Scientist: The target is an Smr domain-containing protein from Bacillota: MRLINIEHGYPKVEEAIKKLKFELSTLRRIGVREVKVIHGYGSSGTGGSIRQAAHRYLSEQQRIGRIKNFCAGESFGPFEAAGRKMLELSPGLRKDPDWGRQNDGITIVLLR

The starting binder is this nanobody, numbered sequentially like the target: EVQLVESGGGLVQAGGSLRLSCVASGILDYNTDNAWYRQPPGNERDWVATIRGDRTAYADSVKGRFTVSRDNAKNTLYLQMNSLEPEDTATYYCWDAKNRIWGQGTLVTVSS

Predicted starting complex, target first:
């Protein structure tokens, strides 16, 4: 699984999403299927805006068919329908260290 | 600060049983996840089982053999392991999702 860190350096939301767009497009072209986006949730209040903007972007990408699915880290576990759907689409995700951890600082993305 | 301490690991023959304990120095929250993970030698940490309230979930490799439980009065998480096989050999870690902390681990070795 490849990592995209869009929180590093505490960028403005626009800069974080620009990085996300660029890196997802690059990874998709080289055939990467499973991506973990690190966006934080911010005890200082900065990570929440980036997380929300990332989820809006990913929702749009799913709607237009560029990504297969995504799952917020807090839902990436056995008790959430969203997490179970991710395992149906990519069973290897169960091996990820964040499975079952309720880590709201990350989001799992399945690229088409 | 909350700390988790695992115990009950050791050497056991294939087909045998062990009961692992994870004692928390603080209160384990009934409404959040507590979990067991294991790290086989030379491999990454794998999810084993999770408990939230009365709900439990298990990795396919341990279903029917392992049982996770929690004693809220003792702030203790348990893993009952039956019908052990050599592939269950690993360091077992408990996880508390609310405080985002790991225990130090307890080694389980299953001999053939």

Colleague: The structures and the changes in binding all come from a computational model, not from measurement.

Scientist: What does I51V+R55S do to binding?

Colleague: It is predicted to weaken it, so the starting design remains our template. Both swaps are in the binder's CDR2. Position 51 only grazes the target's F79, whether isoleucine or valine. R55 rests against F79, near the like charge of the target's R84. Serine keeps the F79 contact and removes that charge, yet the mutant does worse. Losing the long side chain may be the cost, but the swaps can't be separated here.

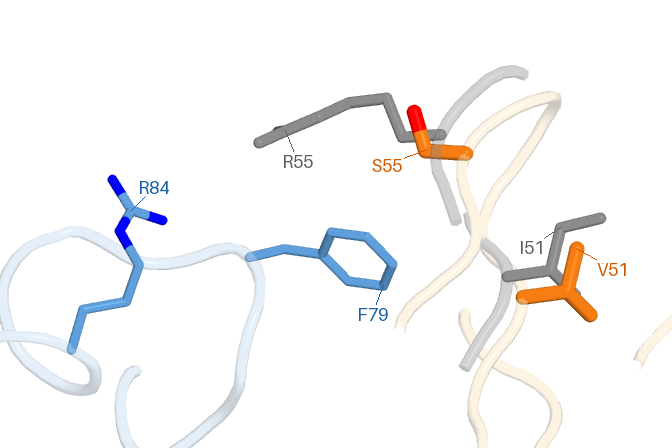
R55S and I51V beside the target's F79 and R84, with old side chains in gray, new ones in orange and target residues in blue. Only one of the repeated predictions is pictured each time, with dashes for its possible hydrogen bonds; some don't hold up in repeat predictions, and the text doesn't count them.

Scientist: Does R55G bind more or less avidly than the template?

Colleague: Far less avidly, by prediction, and the model finds no reliable way to seat it. Glycine leaves no side chain to lie against F79 and loosens the loop's backbone. Either effect could outweigh any relief from repulsion by R84.

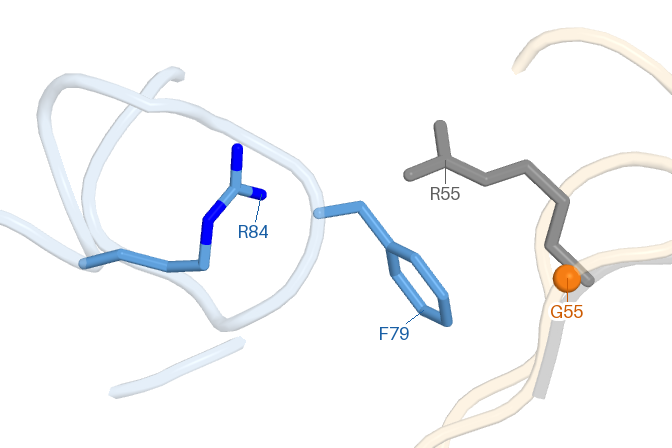
R55G with the target's F79 and R84.

Scientist: Say we put N34K into the binder. Gain, loss or no real change?

Colleague: No real change is predicted. This CDR1 position makes no consistent contact with the target as asparagine or lysine, so the added charge has no evident partner. We keep N34.

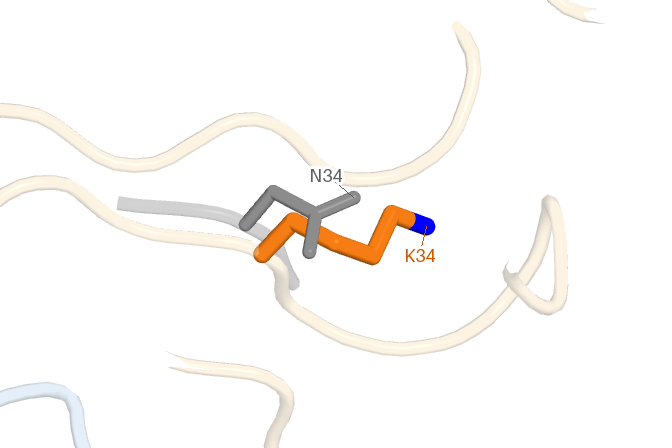
N34K, with no target residue near enough to be drawn.

Scientist: Is Y58L+R100V harmful or helpful?

Colleague: Very harmful in the prediction, which no longer settles on a convincing complex. The binder's Y58, in CDR2, has no stable contact to lose. Its R100, in CDR3, lies against the target's Y41, hydrogen-bonds to it and forms a salt bridge with the target's D104. Valine offers neither the charge nor the reach, which makes it the likelier culprit, though this pair alone can't prove that.

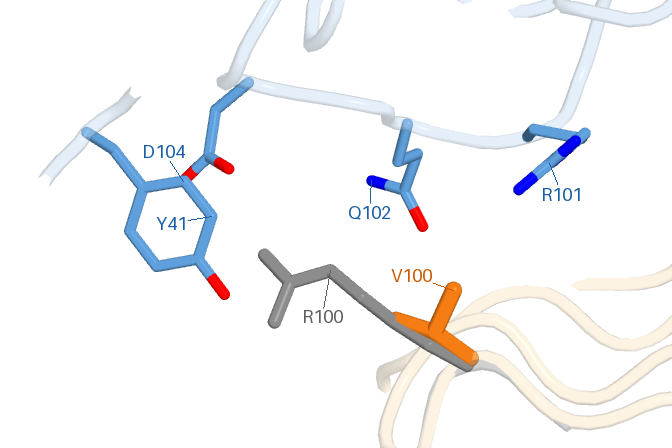
R100V with the target's Y41, R101, Q102 and D104.

Scientist: With R100Y, would the binder hold on more firmly?

Colleague: No, the predicted hold is much looser, and the binder's placement is uncertain. Tyrosine could in principle stack on Y41 and donate a hydrogen bond, but it can't form a salt bridge with D104. That suggests bulk and polarity don't make up for the positive charge.

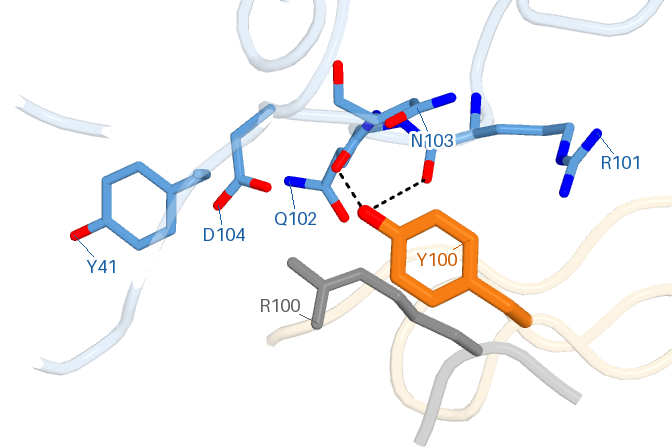
R100Y with the target's Y41, D104 and nearby residues.

Scientist: How does A57V+R100F affect binding?

Colleague: Computed binding becomes much weaker, with no trustworthy arrangement of the chains. The binder's A57, in CDR2, sits against the target's P78 and F79, where a branched valine might be cramped. Phenylalanine at 100 again leaves D104 without its partner. Either swap could contribute.

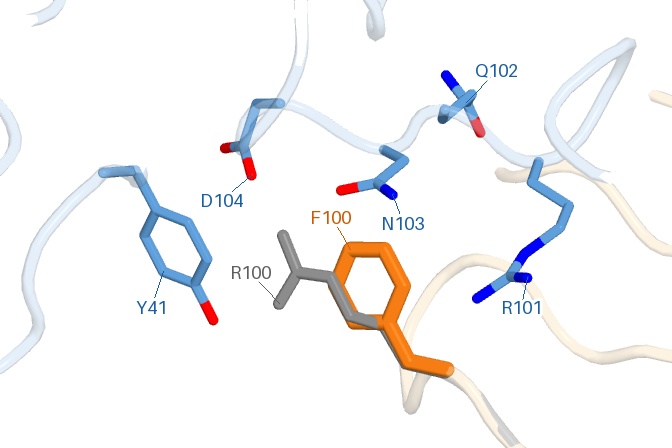
R100F with the target's Y41, D104 and nearby residues.

Scientist: Does R100V by itself bind more or less avidly?

Colleague: Much less avidly in the model, which can't dock it with confidence. Removing the arginine that engages Y41 and D104 is therefore enough to account for the Y58L+R100V result. What Y58L does alone remains unknown.

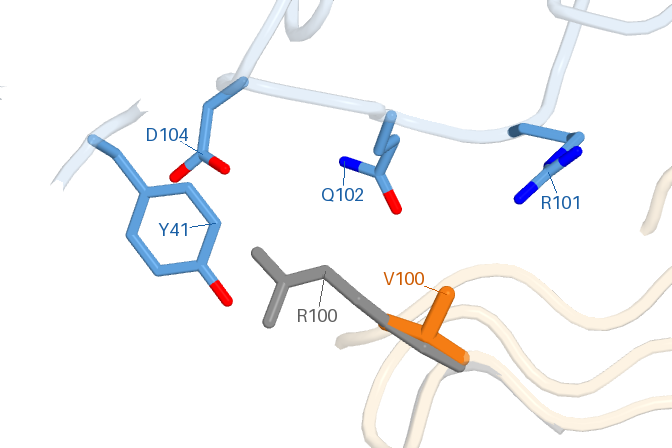
R100V alone, with the target's Y41, R101, Q102 and D104.

Scientist: Suppose we make D33S+R52Y. Gain, loss or much the same?

Colleague: A large predicted loss, and no dependable structure for the complex. The binder's D33, in CDR1, touches the target's F79 and Q102. Its R52, in CDR2, lies along F79 and pairs with the target's E80. Serine offers less surface, and tyrosine gives up the salt bridge. I suspect the latter matters more, but the two come together.

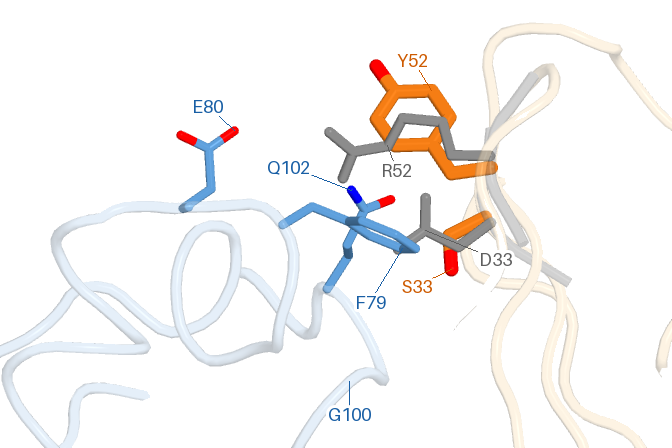
D33S and R52Y with the target's F79, E80, G100 and Q102.

Scientist: Does D33T help or harm?

Colleague: It helps, according to the prediction, and this mutant becomes the template. Threonine gives up aspartate's contact with F79 but stays against Q102 and adds a hydrogen bond to it. Elsewhere, the binder's R55 gains a hydrogen bond to the backbone of F79, while its D60 loses a salt bridge with the target's R94. An uncharged side chain may simply be more comfortable here, since partly burying a carboxylate is costly.

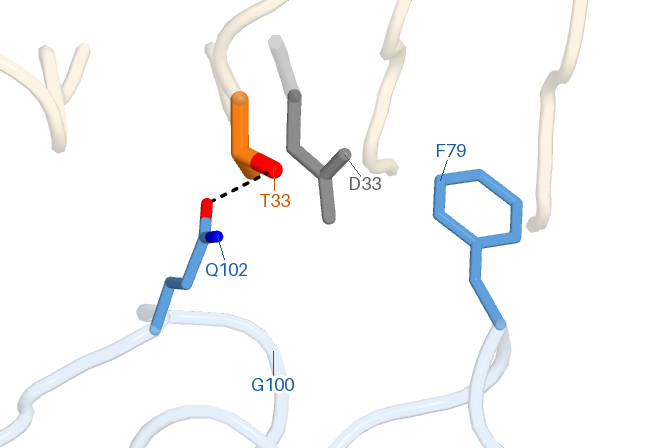
D33T with the target's F79, G100 and Q102.

Scientist: Would adding R55I give a firmer grip?

Colleague: No, a far weaker one is expected, and the model can't place the binder reliably. Isoleucine looks like a reasonable partner for the F79 ring, but it is shorter than arginine, branches near the backbone and has no side-chain donor for the new hydrogen bond. Hydrophobicity alone seems insufficient at 55.

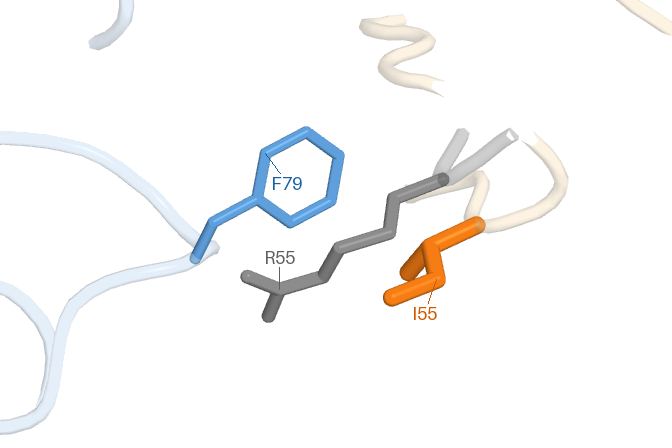
R55I with the target's F79.

Scientist: What is the consequence of I51P+R52L?

Colleague: Predicted binding falls sharply, and no clear binding mode emerges. The binder's I51 only brushes F79, but proline removes a backbone NH and could distort the start of CDR2. Leucine at 52 might still cover F79, yet it can't pair with E80. I can't apportion the damage between them.

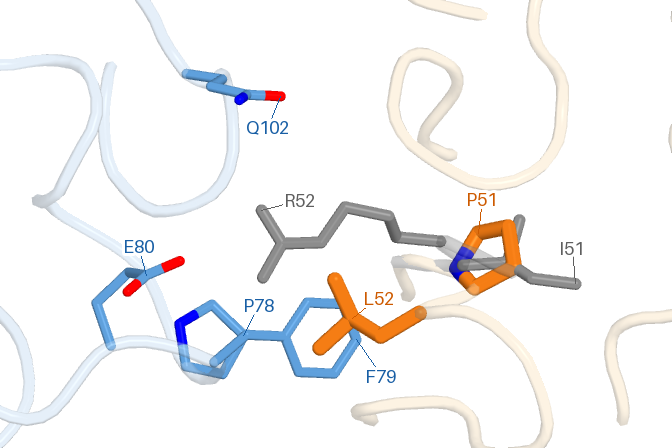
R52L and I51P with the target's P78, F79, E80 and Q102.

Scientist: Is R100K more or less avid than the template?

Colleague: About equally avid, as modelled, so R100 stays. Lysine keeps the salt bridge with D104 but loses the contact with Y41, while the binder's A97 comes to rest on Q102. Set beside valine, tyrosine and phenylalanine, this suggests that a positive charge reaching D104 is what counts.

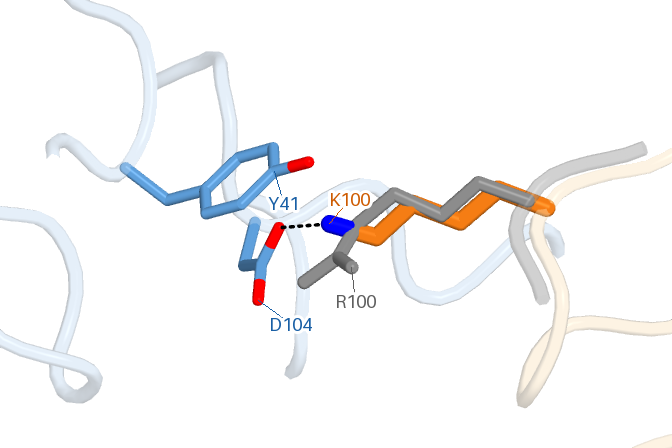
R100K with the target's Y41 and D104.

Scientist: Say we introduce T33L+R55K. Gain, loss or no real change?

Colleague: A predicted gain, and this is the new template. Leucine lies against Q102 without threonine's hydrogen bond. Lysine stays on F79, dropping both the backbone hydrogen bond and the close approach to R84. The binder's A97 also picks up contact with Q102. So those hydrogen bonds appear dispensable. Better packing at 33 or less repulsion at 55 could explain the gain, but neither swap is tested alone.

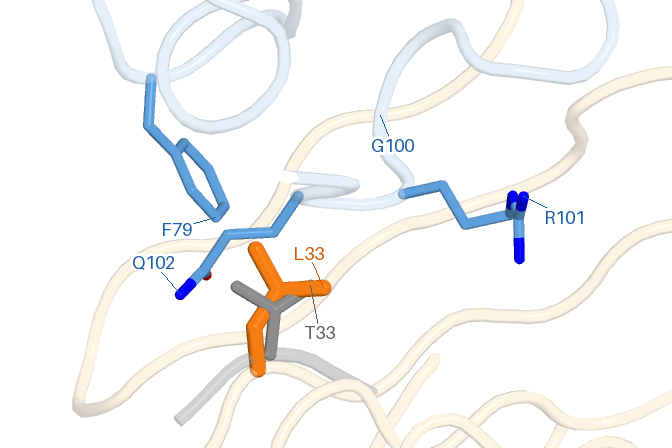
T33L with the target's F79, G100, R101 and Q102.

Scientist: Is A57L+W95R helpful or harmful?

Colleague: Severely harmful by prediction, leaving the complex poorly defined. Leucine may be too large for the spot A57 fills against P78 and F79. The binder's W95, in CDR3, lies against the target's R101 and hydrogen-bonds to its backbone. Arginine there replaces an aromatic face, well suited to a cation, with a like charge. Both are plausible causes.

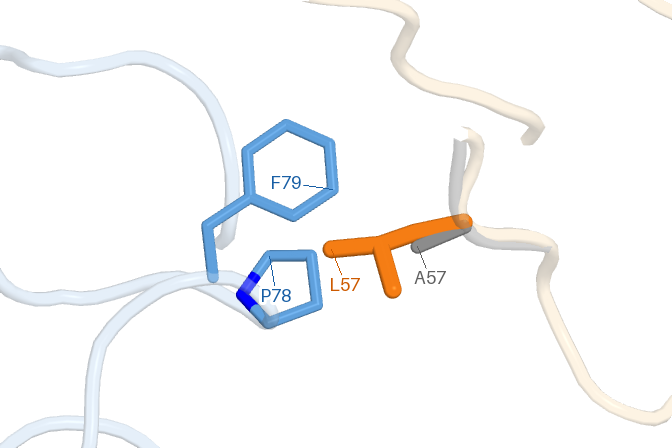
A57L with the target's P78 and F79.

Scientist: Would R52Y alone make the binder hold more tightly?

Colleague: No, much less tightly in the model, with no credible docking. An aromatic ring might suit F79, but the salt bridge to E80 is gone. Every mutant that replaces R52 fares badly, and this one isolates the swap, so I infer that the charge pairing matters.

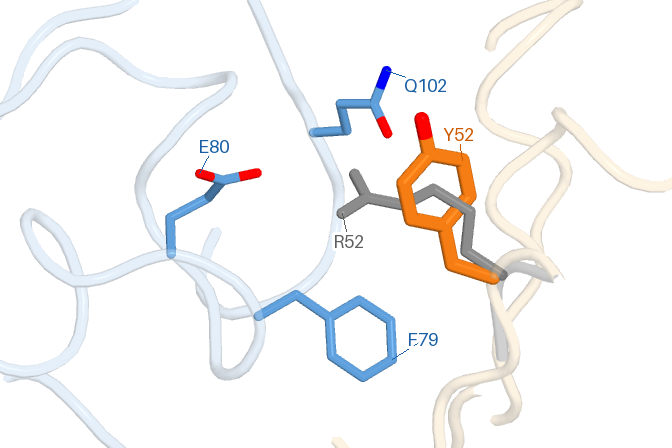
R52Y with the target's F79, E80 and Q102.

Scientist: What happens to binding with T56I?

Colleague: It is predicted to strengthen, and the swap joins the template. This CDR2 residue has only a glancing contact with F79 before and after. The gains appear in the binder's framework, where D46 forms salt bridges with the target's R94 and K95, and W47 settles against R94. Isoleucine may subtly shift how the binder sits, but its own contacts don't explain the result.

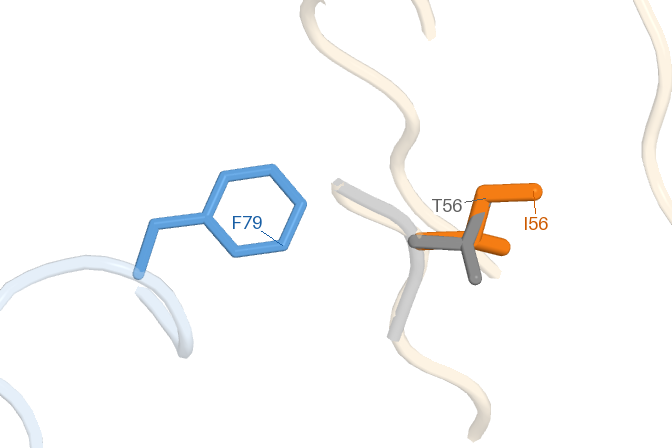
T56I with the target's F79.

Scientist: On this template, does N34K bind more or less avidly?

Colleague: Far less avidly, the model predicts, although the same swap was neutral earlier. Neither residue touches the target consistently. Yet the binder's D46 loses its bridge to K95, W47 leaves R94, and A97 leaves Q102. The effect seems indirect and its cause is unclear, but it shows that a swap tolerated in one background can be costly in another.

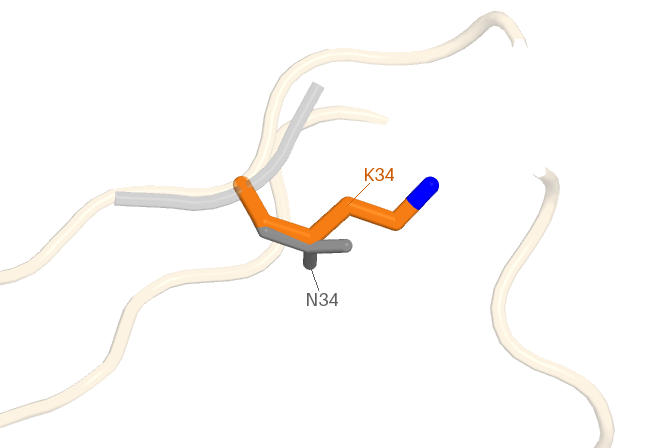
N34K, with no target residue close enough to show.

Scientist: Which design comes out best overall?

Colleague: The template carrying D33L+R55K+T56I, which is predicted to bind far better than the starting design, though its modelled interface is only moderately certain: EVQLVESGGGLVQAGGSLRLSCVASGILDYNTLNAWYRQPPGNERDWVATIRGDKIAYADSVKGRFTVSRDNAKNTLYLQMNSLEPEDTATYYCWDAKNRIWGQGTLVTVSS

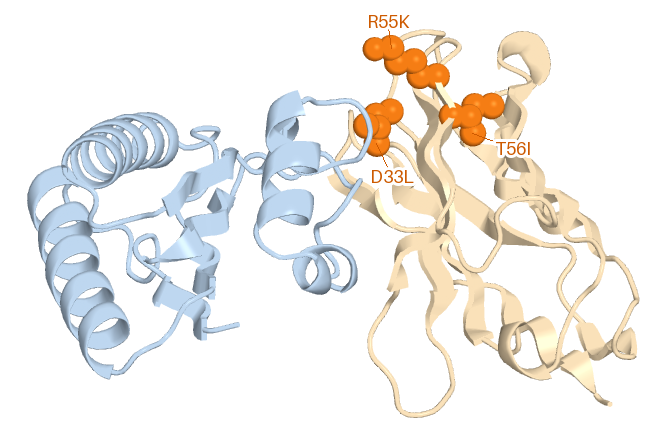
The whole final complex, with the target in pale blue, the binder in pale orange and the side chains that differ from the start as orange spheres.

Scientist: So what does this target want from a binder?

Colleague: The predictions favor positive side chains facing its acidic loop residues: arginine at binder position 52 for E80, and arginine or lysine at 100 for D104. Around the target's P78 and F79, they favor a long, flexible, basic residue at 55, alongside the binder's T50 and A57. Keeping 57 small looks prudent, though larger residues appear only in paired swaps. At 33, uncharged threonine or leucine suits the target's Q102, and isoleucine is preferred to threonine at 56.

The modelled interface also rests on the binder's aromatic residues. Y37, W95 and W102 lie against the target's R101, with Y37 hydrogen-bonding to the backbone from W99 to R101. The binder's W47 covers P78, R94 and W99, while its D46 pairs with the target's helical R94 and K95. Of these binder residues only W95 is ever swapped, and never alone, so their importance is inferred from contacts.

The predictions argue against neutral residues at 52 or 100, glycine or isoleucine at 55, and lysine at 34 in the final design. Proline at 51, arginine at 95 and serine at 55 are suspect too, although each is seen only with a second swap.